# Shaping an antibody against a helical face of a phage protein

The surface that the binder covers is made of helices, and it belongs to a phage protein from the Bacillus cereus group, possibly a single domain of that protein. Aliphatic and aromatic side chains lie there among lysines and glutamates. The binder is an antibody Fv, with a heavy variable domain (VH) and a light one (VL).

Target sequence: MTKSVLTKDLQKKQILAEFLQHCEKKQIEAVQKSDPFMLCNWIKEARLARRELAALYRAKEKHHVRNVHILKGL

Starting design: VH: QVQLQQSGPGLVKPSQTLSLTCTVAGGSISGGISYWSWIRQPAGKGLEWIGRIFLSGSTFYNPSLKSRVTISVDTSKNQFSLRLSSVTAEDTAVYYCARGEPDLPSWYLYMDVWGKGTTVTVSS VL: AIRMTQSPSSLSASVGDRVTITCQASQDIDGSLNWYQQKPGKAPKLLIYVASNLYTGVPSRFSGSGFGTDFTFTISSLQPEDIATYYCQQHDYSGATFGQGTKLEIK

The two are predicted to dock like this:
Amino acid sequence: MTKSVLTKDLQKKQILAEFLQHCEKKQIEAVQKSDPFMLCNWIKEARLARRELAALYRAKEKHHVRNVHILKGL
Amino acid sequence: QVQLQQSGPGLVKPSQTLSLTCTVAGGSISGGISYWSWIRQPAGKGLEWIGRIFLSGSTFYNPSLKSRVTISVDTSKNQFSLRLSSVTAEDTAVYYCARGEPDLPSWYLYMDVWGKGTTVTVSS
Amino acid sequence: AIRMTQSPSSLSASVGDRVTITCQASQDIDGSLNWYQQKPGKAPKLLIYVASNLYTGVPSRFSGSGFGTDFTFTISSLQPEDIATYYCQQHDYSGATFGQGTKLEIK
């Protein structure tokens, strides 16, 4: 099993993944309510969370040269 | 474990900018997905939420204060700050910083760690 | 913006009494409602989060319930140290709104 992040970052990676699922649910809800401000805010939250996740992947990439698939996350 | 240490002046002159800082001890401001918040309370009155900042700089402010409020994070100092511009006597209050945490799986928020408060008086 | 209305604004009760405080939201907030205790001169302290969850270290005599717009906070057997002002708070990603507070005194 290939780890995508440093061991110290596993919990934060999991929380960010769950948060992104929540952001998707809130974006769908905003569309159903015809609420463009809610939709825009949740898109921004998701974008920032993906940026945080990508930073965790880059930290792992720096420290593994032999056994790690290079992951380009956003 | 996580503690919030407030600093900043207790006396501010009208029309100036109130500037307060909250230092996170016993944890990292960037280590999780907390919402770093400011709240105020005029003497003998209720609590008023000012705003919060999340992760990479996502802010949300109380609409009644939005034009005068800036909340920022300095991750190298493990701090977040409040600036409130153009203050008047009506801004006299105790100011609290607080950590907002998400409940999983609901993702609703609650403020589990609070600073001790800074009494700010706006007076000429 | 969401308005939070607490009832009553103040109350007085005896040690051992069951105390109930209510909080009403101006719109459906699901379960995004917290309860805080504030003693004079001190910062607020979290008691109940997301309507009904007891925060760690909080005595079991405190409880909360509700969903939607109507929420209830209960102290099952009032103790002398429970003298405080109690606040409900709606809180989600778009911000927070506190109720006006309920001042609790011991007879």

Numbering runs sequentially along each chain and follows no antibody scheme. Binder residues carry VH or VL, and residues without a prefix belong to the target. All structures and outcomes here come from computation, with no assay behind them.

At the start, CDR-H1 meets K12 through a backbone hydrogen bond from VH S30, and VH I33 rests on I15. In CDR-H2, VH R52 forms a salt bridge with E45, VH S58 hydrogen bonds to the same glutamate, VH F54 lies against F19 and E45, and VH L55 against E52. VH W107 of CDR-H3 covers E18, F19 and H22, while VL Y93 of CDR-L3 leans on F19 and W42. Each round applies one or more swaps to the incumbent, the best design so far, and is compared with it.

Round 1. VH S56->T gives a higher predicted affinity. The serine in CDR-H2 sits against L48 and hydrogen bonds to E52, whereas threonine nestles against L48, A49 and E52. Its extra methyl group probably fills a little space beside the nonpolar leucine and alanine. This variant becomes the incumbent.

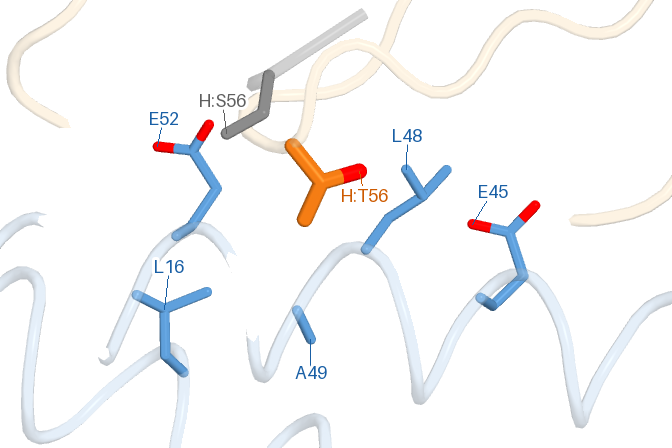
VH S56->T near L48, A49 and E52, with the old binder laid onto the new pose, the old side chain gray, the new one orange and target residues blue. Dashes in these pictures mark polar contacts in a single prediction; the discussion ignores those that don't recur across predictions.

Round 2. VH G32->L + VH W107->L is strongly disfavored by the calculation. The glycine in CDR-H1 only grazes I15, but the tryptophan spreads over E18, F19 and H22. The model cannot place the variant with confidence, so there are no new contacts to read. Lost aromatic surface or a crowded CDR-H1 could be responsible, and neither swap is kept.

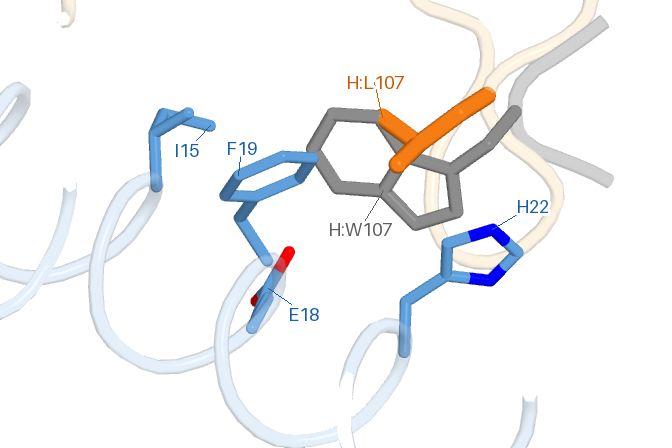
VH W107->L beside target I15, E18, F19 and H22.

Round 3. VH T56->S + VH F60->N is expected to hurt badly. Again no reliable binding geometry emerges. The first swap gives up threonine's fit against L48, A49 and E52, and the second replaces a CDR-H2 ring that just brushes N41. Since the starting design docks with serine at VH 56, the asparagine probably adds damage of its own.

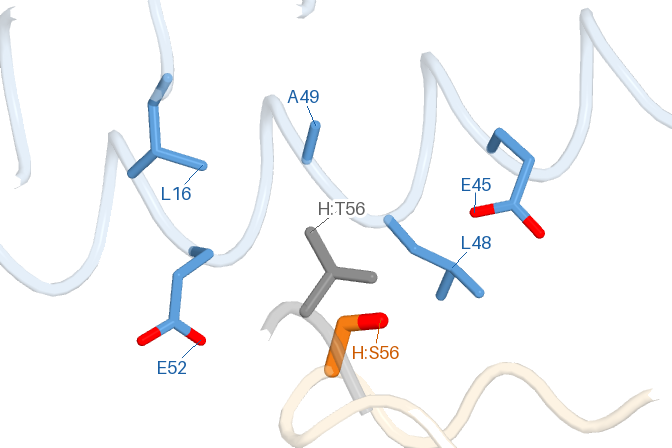
VH T56->S with target L16, E45, L48, A49 and E52.

Round 4. With VH G32->N + VL Y93->L, predicted affinity is lower. The asparagine finds no lasting partner, where glycine had a faint contact with I15. Leucine at VL 93 keeps W42 but loses F19, which suggests that the larger, flat tyrosine is better at spanning these aromatic residues. The paired swaps leave that explanation unproven.

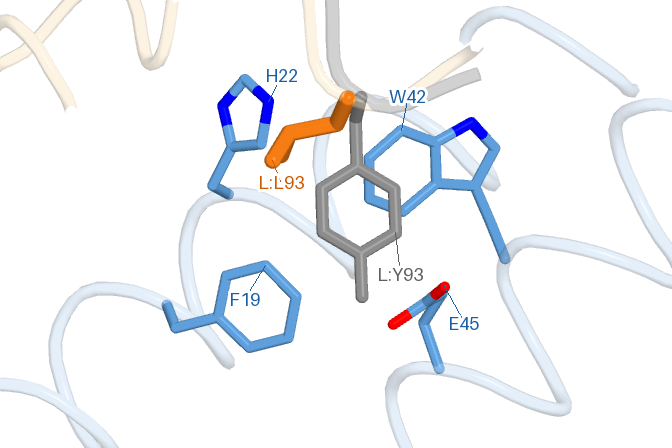
VL Y93->L among target F19, H22, W42 and E45.

Round 5. VH T56->H + VH W107->F is less likely to bind, by the model. Histidine hydrogen bonds to E52 but gives up the packing on L48 and A49. Phenylalanine keeps the tryptophan's partners and adds I15, while the binder shifts and VH I33 reaches K12. The loss at VH 56 is a plausible cause, and the new contacts do not rescue the pair.

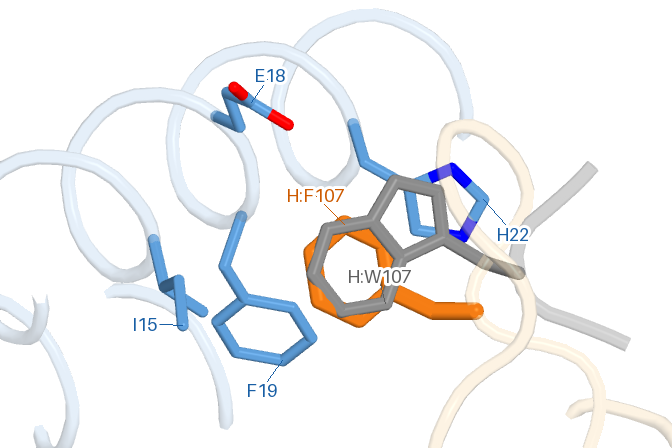
VH W107->F next to target I15, E18, F19 and H22.

Round 6. VH L55->F + VH T59->D leaves predicted affinity about the same. In the incumbent, VH L55 now lies on L16, and phenylalanine does likewise, so either hydrophobic side chain seems acceptable. The aspartate comes only marginally within reach of K44, where threonine had no steady partner, and VH F54 loses F19. The design from round 1 remains the incumbent.

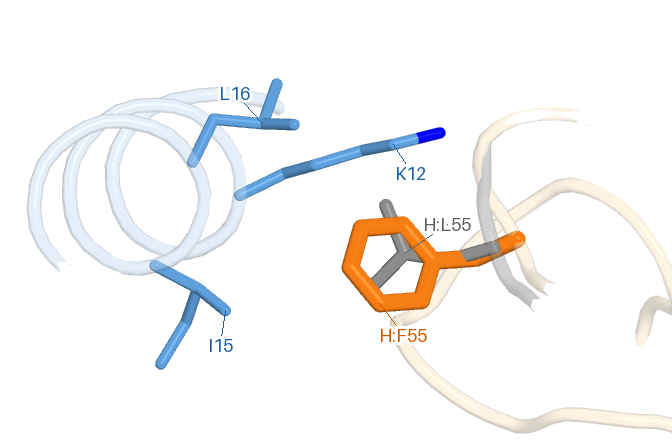
VH L55->F alongside target K12, I15 and L16.

Round 7. VH F60->K + VH S106->Q is favored by the calculation. Lysine turns a glancing contact with N41 into a hydrogen bond, plausibly because its long chain can deliver a donor to that amide. In CDR-H3, glutamine skims H22 as serine did and also brushes K25, while VH W107 loses E18. The hydrogen bond is the most visible gain, but the credit belongs to the pair, and both swaps are carried forward.

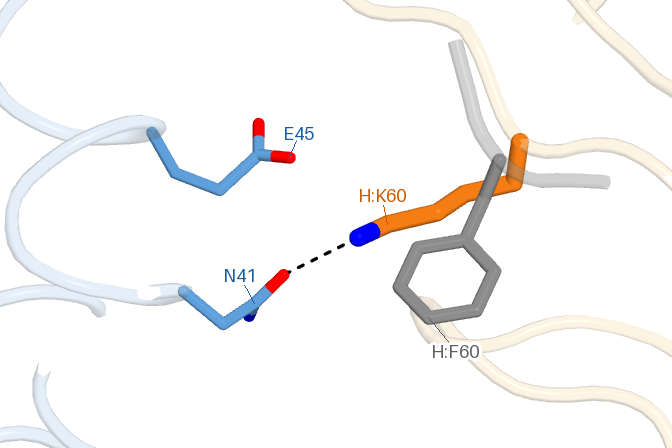
VH F60->K with target N41 and E45.

Round 8. VH G32->S + VH L55->N lowers predicted affinity sharply. Neither glycine nor serine at VH 32 holds a steady contact here. Asparagine at VH 55 leaves L16 and only skirts E52, and the binder shifts, with VH W107 picking up I15. A short polar amide is probably a poor substitute for leucine against a hydrophobic neighbor.

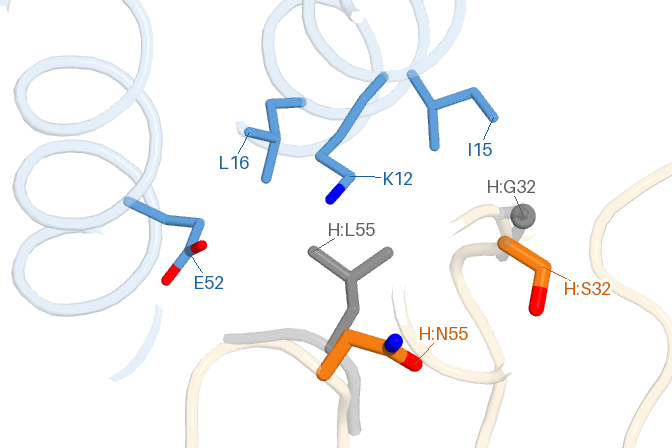
VH L55->N and VH G32->S near target K12, I15, L16 and E52.

Round 9. VH T56->F is expected to hurt a great deal. The threonine packs against L48 and A49 and has a backbone-mediated hydrogen bond with R51. Phenylalanine abandons these for L16, F19 and E52, and VH F54 loses F19. A new salt bridge from VH K60 to E45 and a contact from VH W107 to I15 do not compensate. Together with histidine in round 5, this single swap suggests that the site by L48 and A49 is too small for a ring.

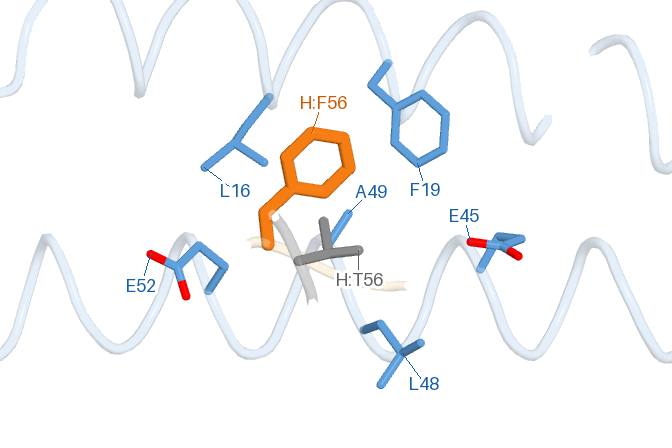
VH T56->F amid target L16, F19, E45, L48, A49 and E52.

Round 10. For VH P105->S + VH W107->T, predicted affinity is higher. Threonine trades the tryptophan's packing on F19 and H22 for packing and a hydrogen bond with K26, and serine grazes K25 where proline grazed H22. In CDR-H1, VH I33 moves from I15 onto E18 and F19, and VH S30 settles against K12. Unlike the leucine and phenylalanine tried at VH 107, threonine has a hydroxyl to offer lysine, and removing proline may help the loop present it. Both swaps enter the incumbent.

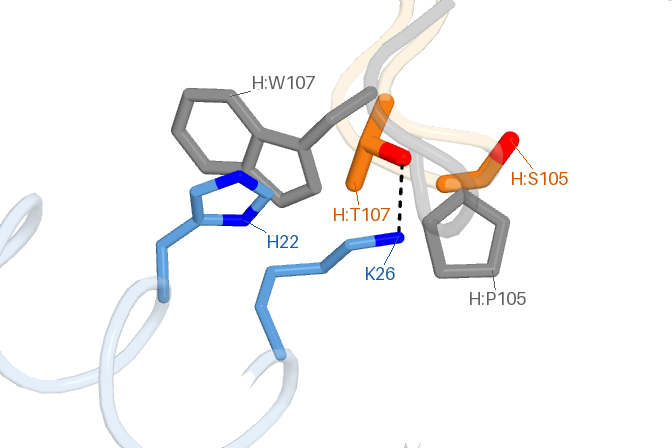
VH W107->T and VH P105->S by target H22 and K26, with the old binder laid onto the new pose.

Round 11. VH I33->V + VH F54->Y is much less likely to bind, by the model. The shorter valine lies on I15 instead of E18 and F19, and VH S30 loses K12, although VH S105 gains a backbone hydrogen bond with H22. Tyrosine stays on F19. Reduced reach at VH 33 may matter, as may an added hydroxyl in a nonpolar contact.

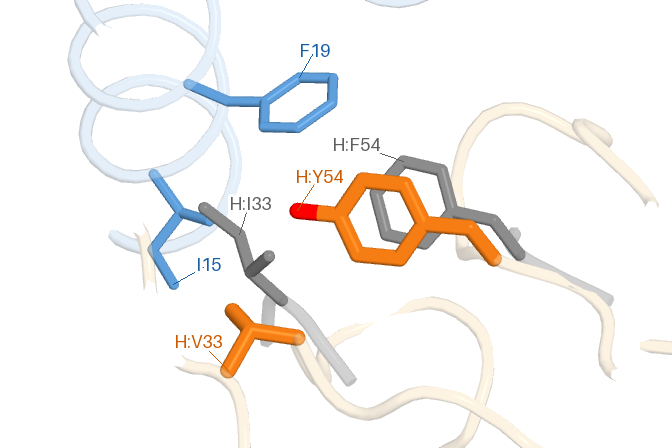
VH I33->V and VH F54->Y near target I15 and F19, with the old binder superposed on the new pose.

Round 12. The calculation heavily disfavors VH Y35->H + VH F54->Y. Beforehand, VH Y35 in CDR-H1 sits at the fringe of F19 and W42, and VH F54 rests on F19. Afterward, the placement is too uncertain to interpret. Tyrosine at VH 54 is common to this round and the previous one, which makes it suspect, though it is never tested alone.

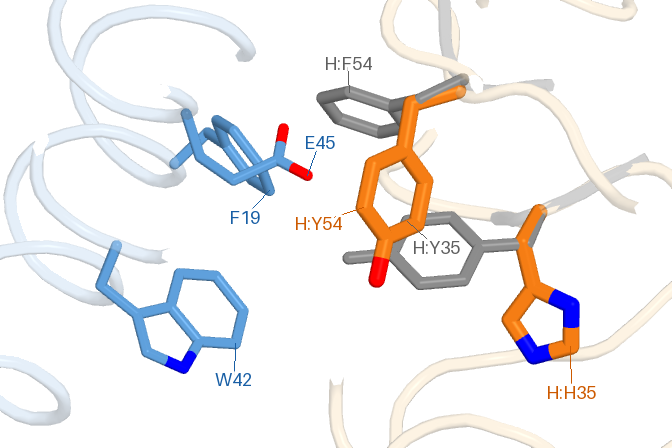
VH F54->Y and VH Y35->H with target F19, W42 and E45.

Round 13. VH G32->D + VH L55->E brings a steep fall in predicted affinity. The model finds no dependable pose. Glycine had only a slight contact with I15, whereas leucine lay against L16. Putting a charge on that hydrophobic spot is a likely cost, in keeping with the asparagine of round 8.

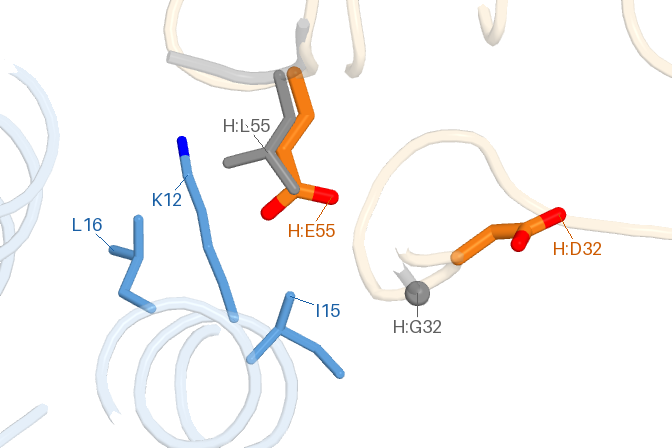
VH L55->E and VH G32->D near target K12, I15 and L16, with the variant laid onto the earlier pose.

Round 14. VH S30->K is expected to hurt. Serine fits against K12, but lysine brings its positive charge close to K8. VH I33 also slips from E18 toward I15. Repulsion from this lysine-rich stretch of the target is the natural reading.

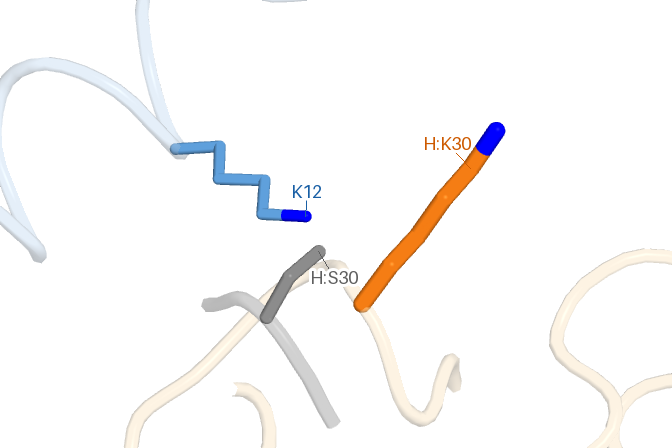
VH S30->K beside target K12.

Round 15. VH G32->E + VH G100->A is more likely to bind, by the model. Glutamate merely brushes I15, as glycine did, and VH 100 in CDR-H3 has no steady target contact in either form. Elsewhere, VH S105 gains a backbone hydrogen bond with K26 and VH Q106 packs against H22, while VL Y93 loses a hydrogen bond to the backbone of M38. The swapped residues' own contacts do not explain the gain, although replacing glycines may steady the loops. Both swaps are retained.

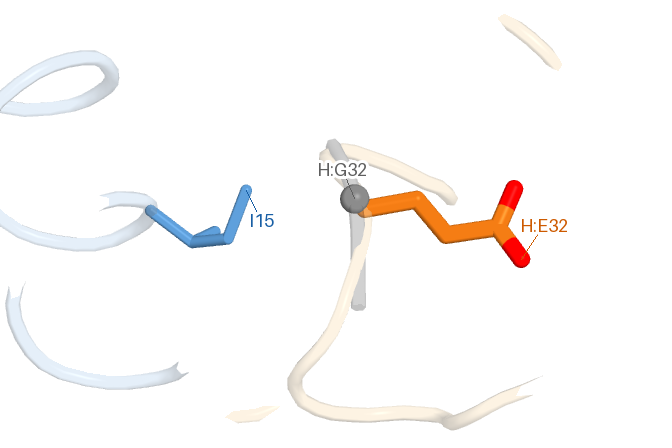
VH G32->E next to target I15.

Round 16. VH E32->Q + VH I33->Y is disfavored by the calculation. Glutamine keeps the faint contact with I15, and tyrosine covers I15 as well as isoleucine's partners E18 and F19. VH L55 gains I15, and VH Q106 a backbone hydrogen bond with H22. However, VH S105 and VH T107 lose their hydrogen bonds with K26, and VL Y93 leaves M38. A bulkier CDR-H1 may unsettle these other contacts, but the lost charge could also contribute.

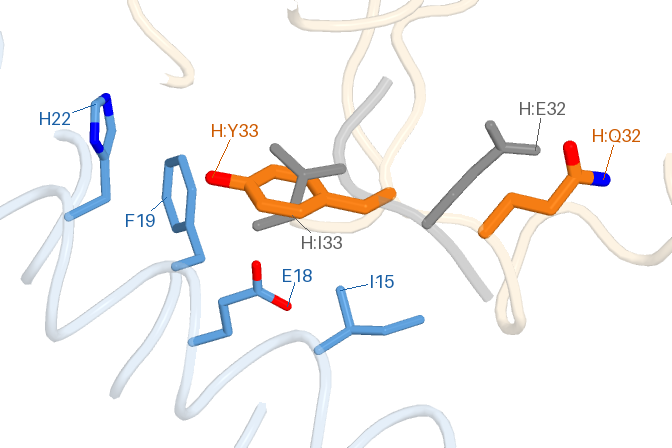
VH I33->Y and VH E32->Q with target I15, E18, F19 and H22.

Round 17. VH E32->D makes no clear difference to predicted affinity. Both acids only graze I15, so their length seems unimportant. That aspartate is tolerated here points further toward VH L55->E as the trouble in round 13. The incumbent keeps its glutamate.

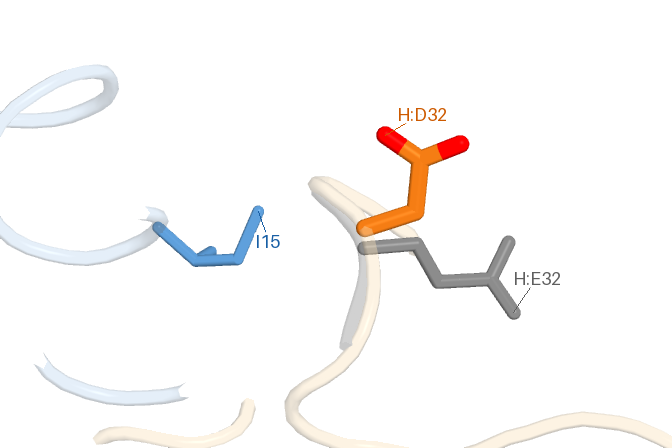
VH E32->D beside target I15.

Round 18. With VH L55->Q + VH Q106->P, predicted affinity is far lower. No trustworthy complex is modelled. The swaps remove leucine's packing on K12 and L16 and glutamine's on H22. A polar residue at VH 55 again accompanies a large loss, and proline may also distort CDR-H3.

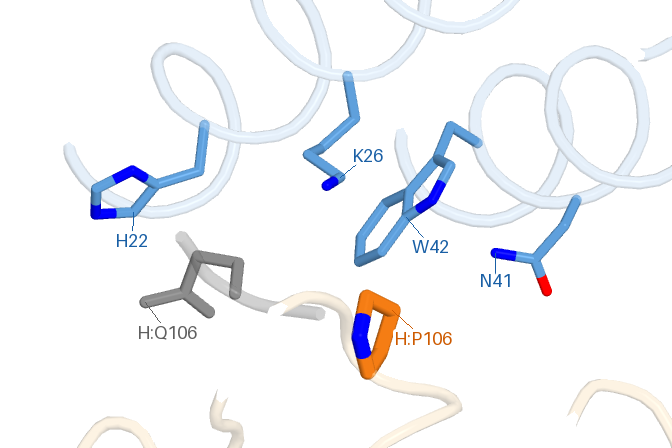
VH Q106->P near target H22, K26, N41 and W42, with the variant laid onto the earlier pose.

The best design overall is the incumbent from round 15. It carries VH G32->E + S56->T + F60->K + G100->A + P105->S + S106->Q + W107->T, with VL unchanged. Its interface is modelled with confidence, and its predicted affinity is far higher than that of the start.

Final design: VH: QVQLQQSGPGLVKPSQTLSLTCTVAGGSISGEISYWSWIRQPAGKGLEWIGRIFLTGSTKYNPSLKSRVTISVDTSKNQFSLRLSSVTAEDTAVYYCARAEPDLSQTYLYMDVWGKGTTVTVSS VL: AIRMTQSPSSLSASVGDRVTITCQASQDIDGSLNWYQQKPGKAPKLLIYVASNLYTGVPSRFSGSGFGTDFTFTISSLQPEDIATYYCQQHDYSGATFGQGTKLEIK

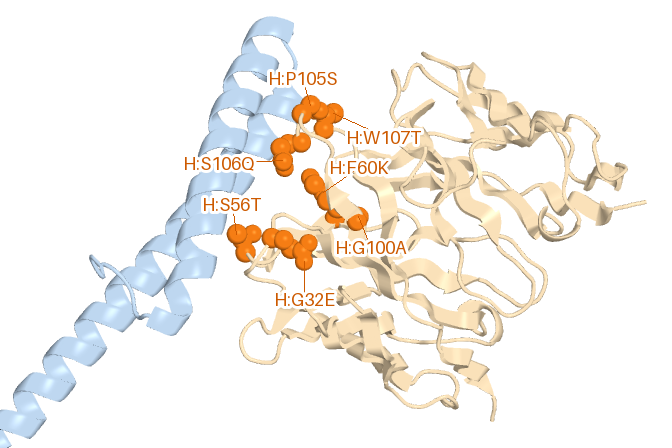
The whole final complex, with the target pale blue, the binder pale orange and side chains that differ from the start as orange spheres.

Against this target, the predictions favor a hydrophobic center with well-placed polar partners around it. The center uses isoleucine at VH 33 on E18 and F19, phenylalanine at VH 54 on F19, and a hydrophobic side chain at VH 55 on L16. VH 56 does best with a compact threonine against L48, A49 and E52. VL Y93 provides a broad aromatic surface for F37, M38, N41 and W42, with VL S94 also on F37. Around these, VH S30 meets K12, VH S58 hydrogen bonds to E45 and VH K60 to N41, and CDR-H3 engages H22 through VH Q106 and K26 through VH S105 and VH T107. Either acid suits VH 32.

The clearest things to avoid, each shown by a single swap, are a bulky ring at VH 56 and a lysine at VH 30. Paired swaps also argue, less directly, against polar or charged residues at VH 55, tyrosine at VH 54, a smaller or larger side chain at VH 33, and changes that cost CDR-H3 its modelled hydrogen bonds with K26.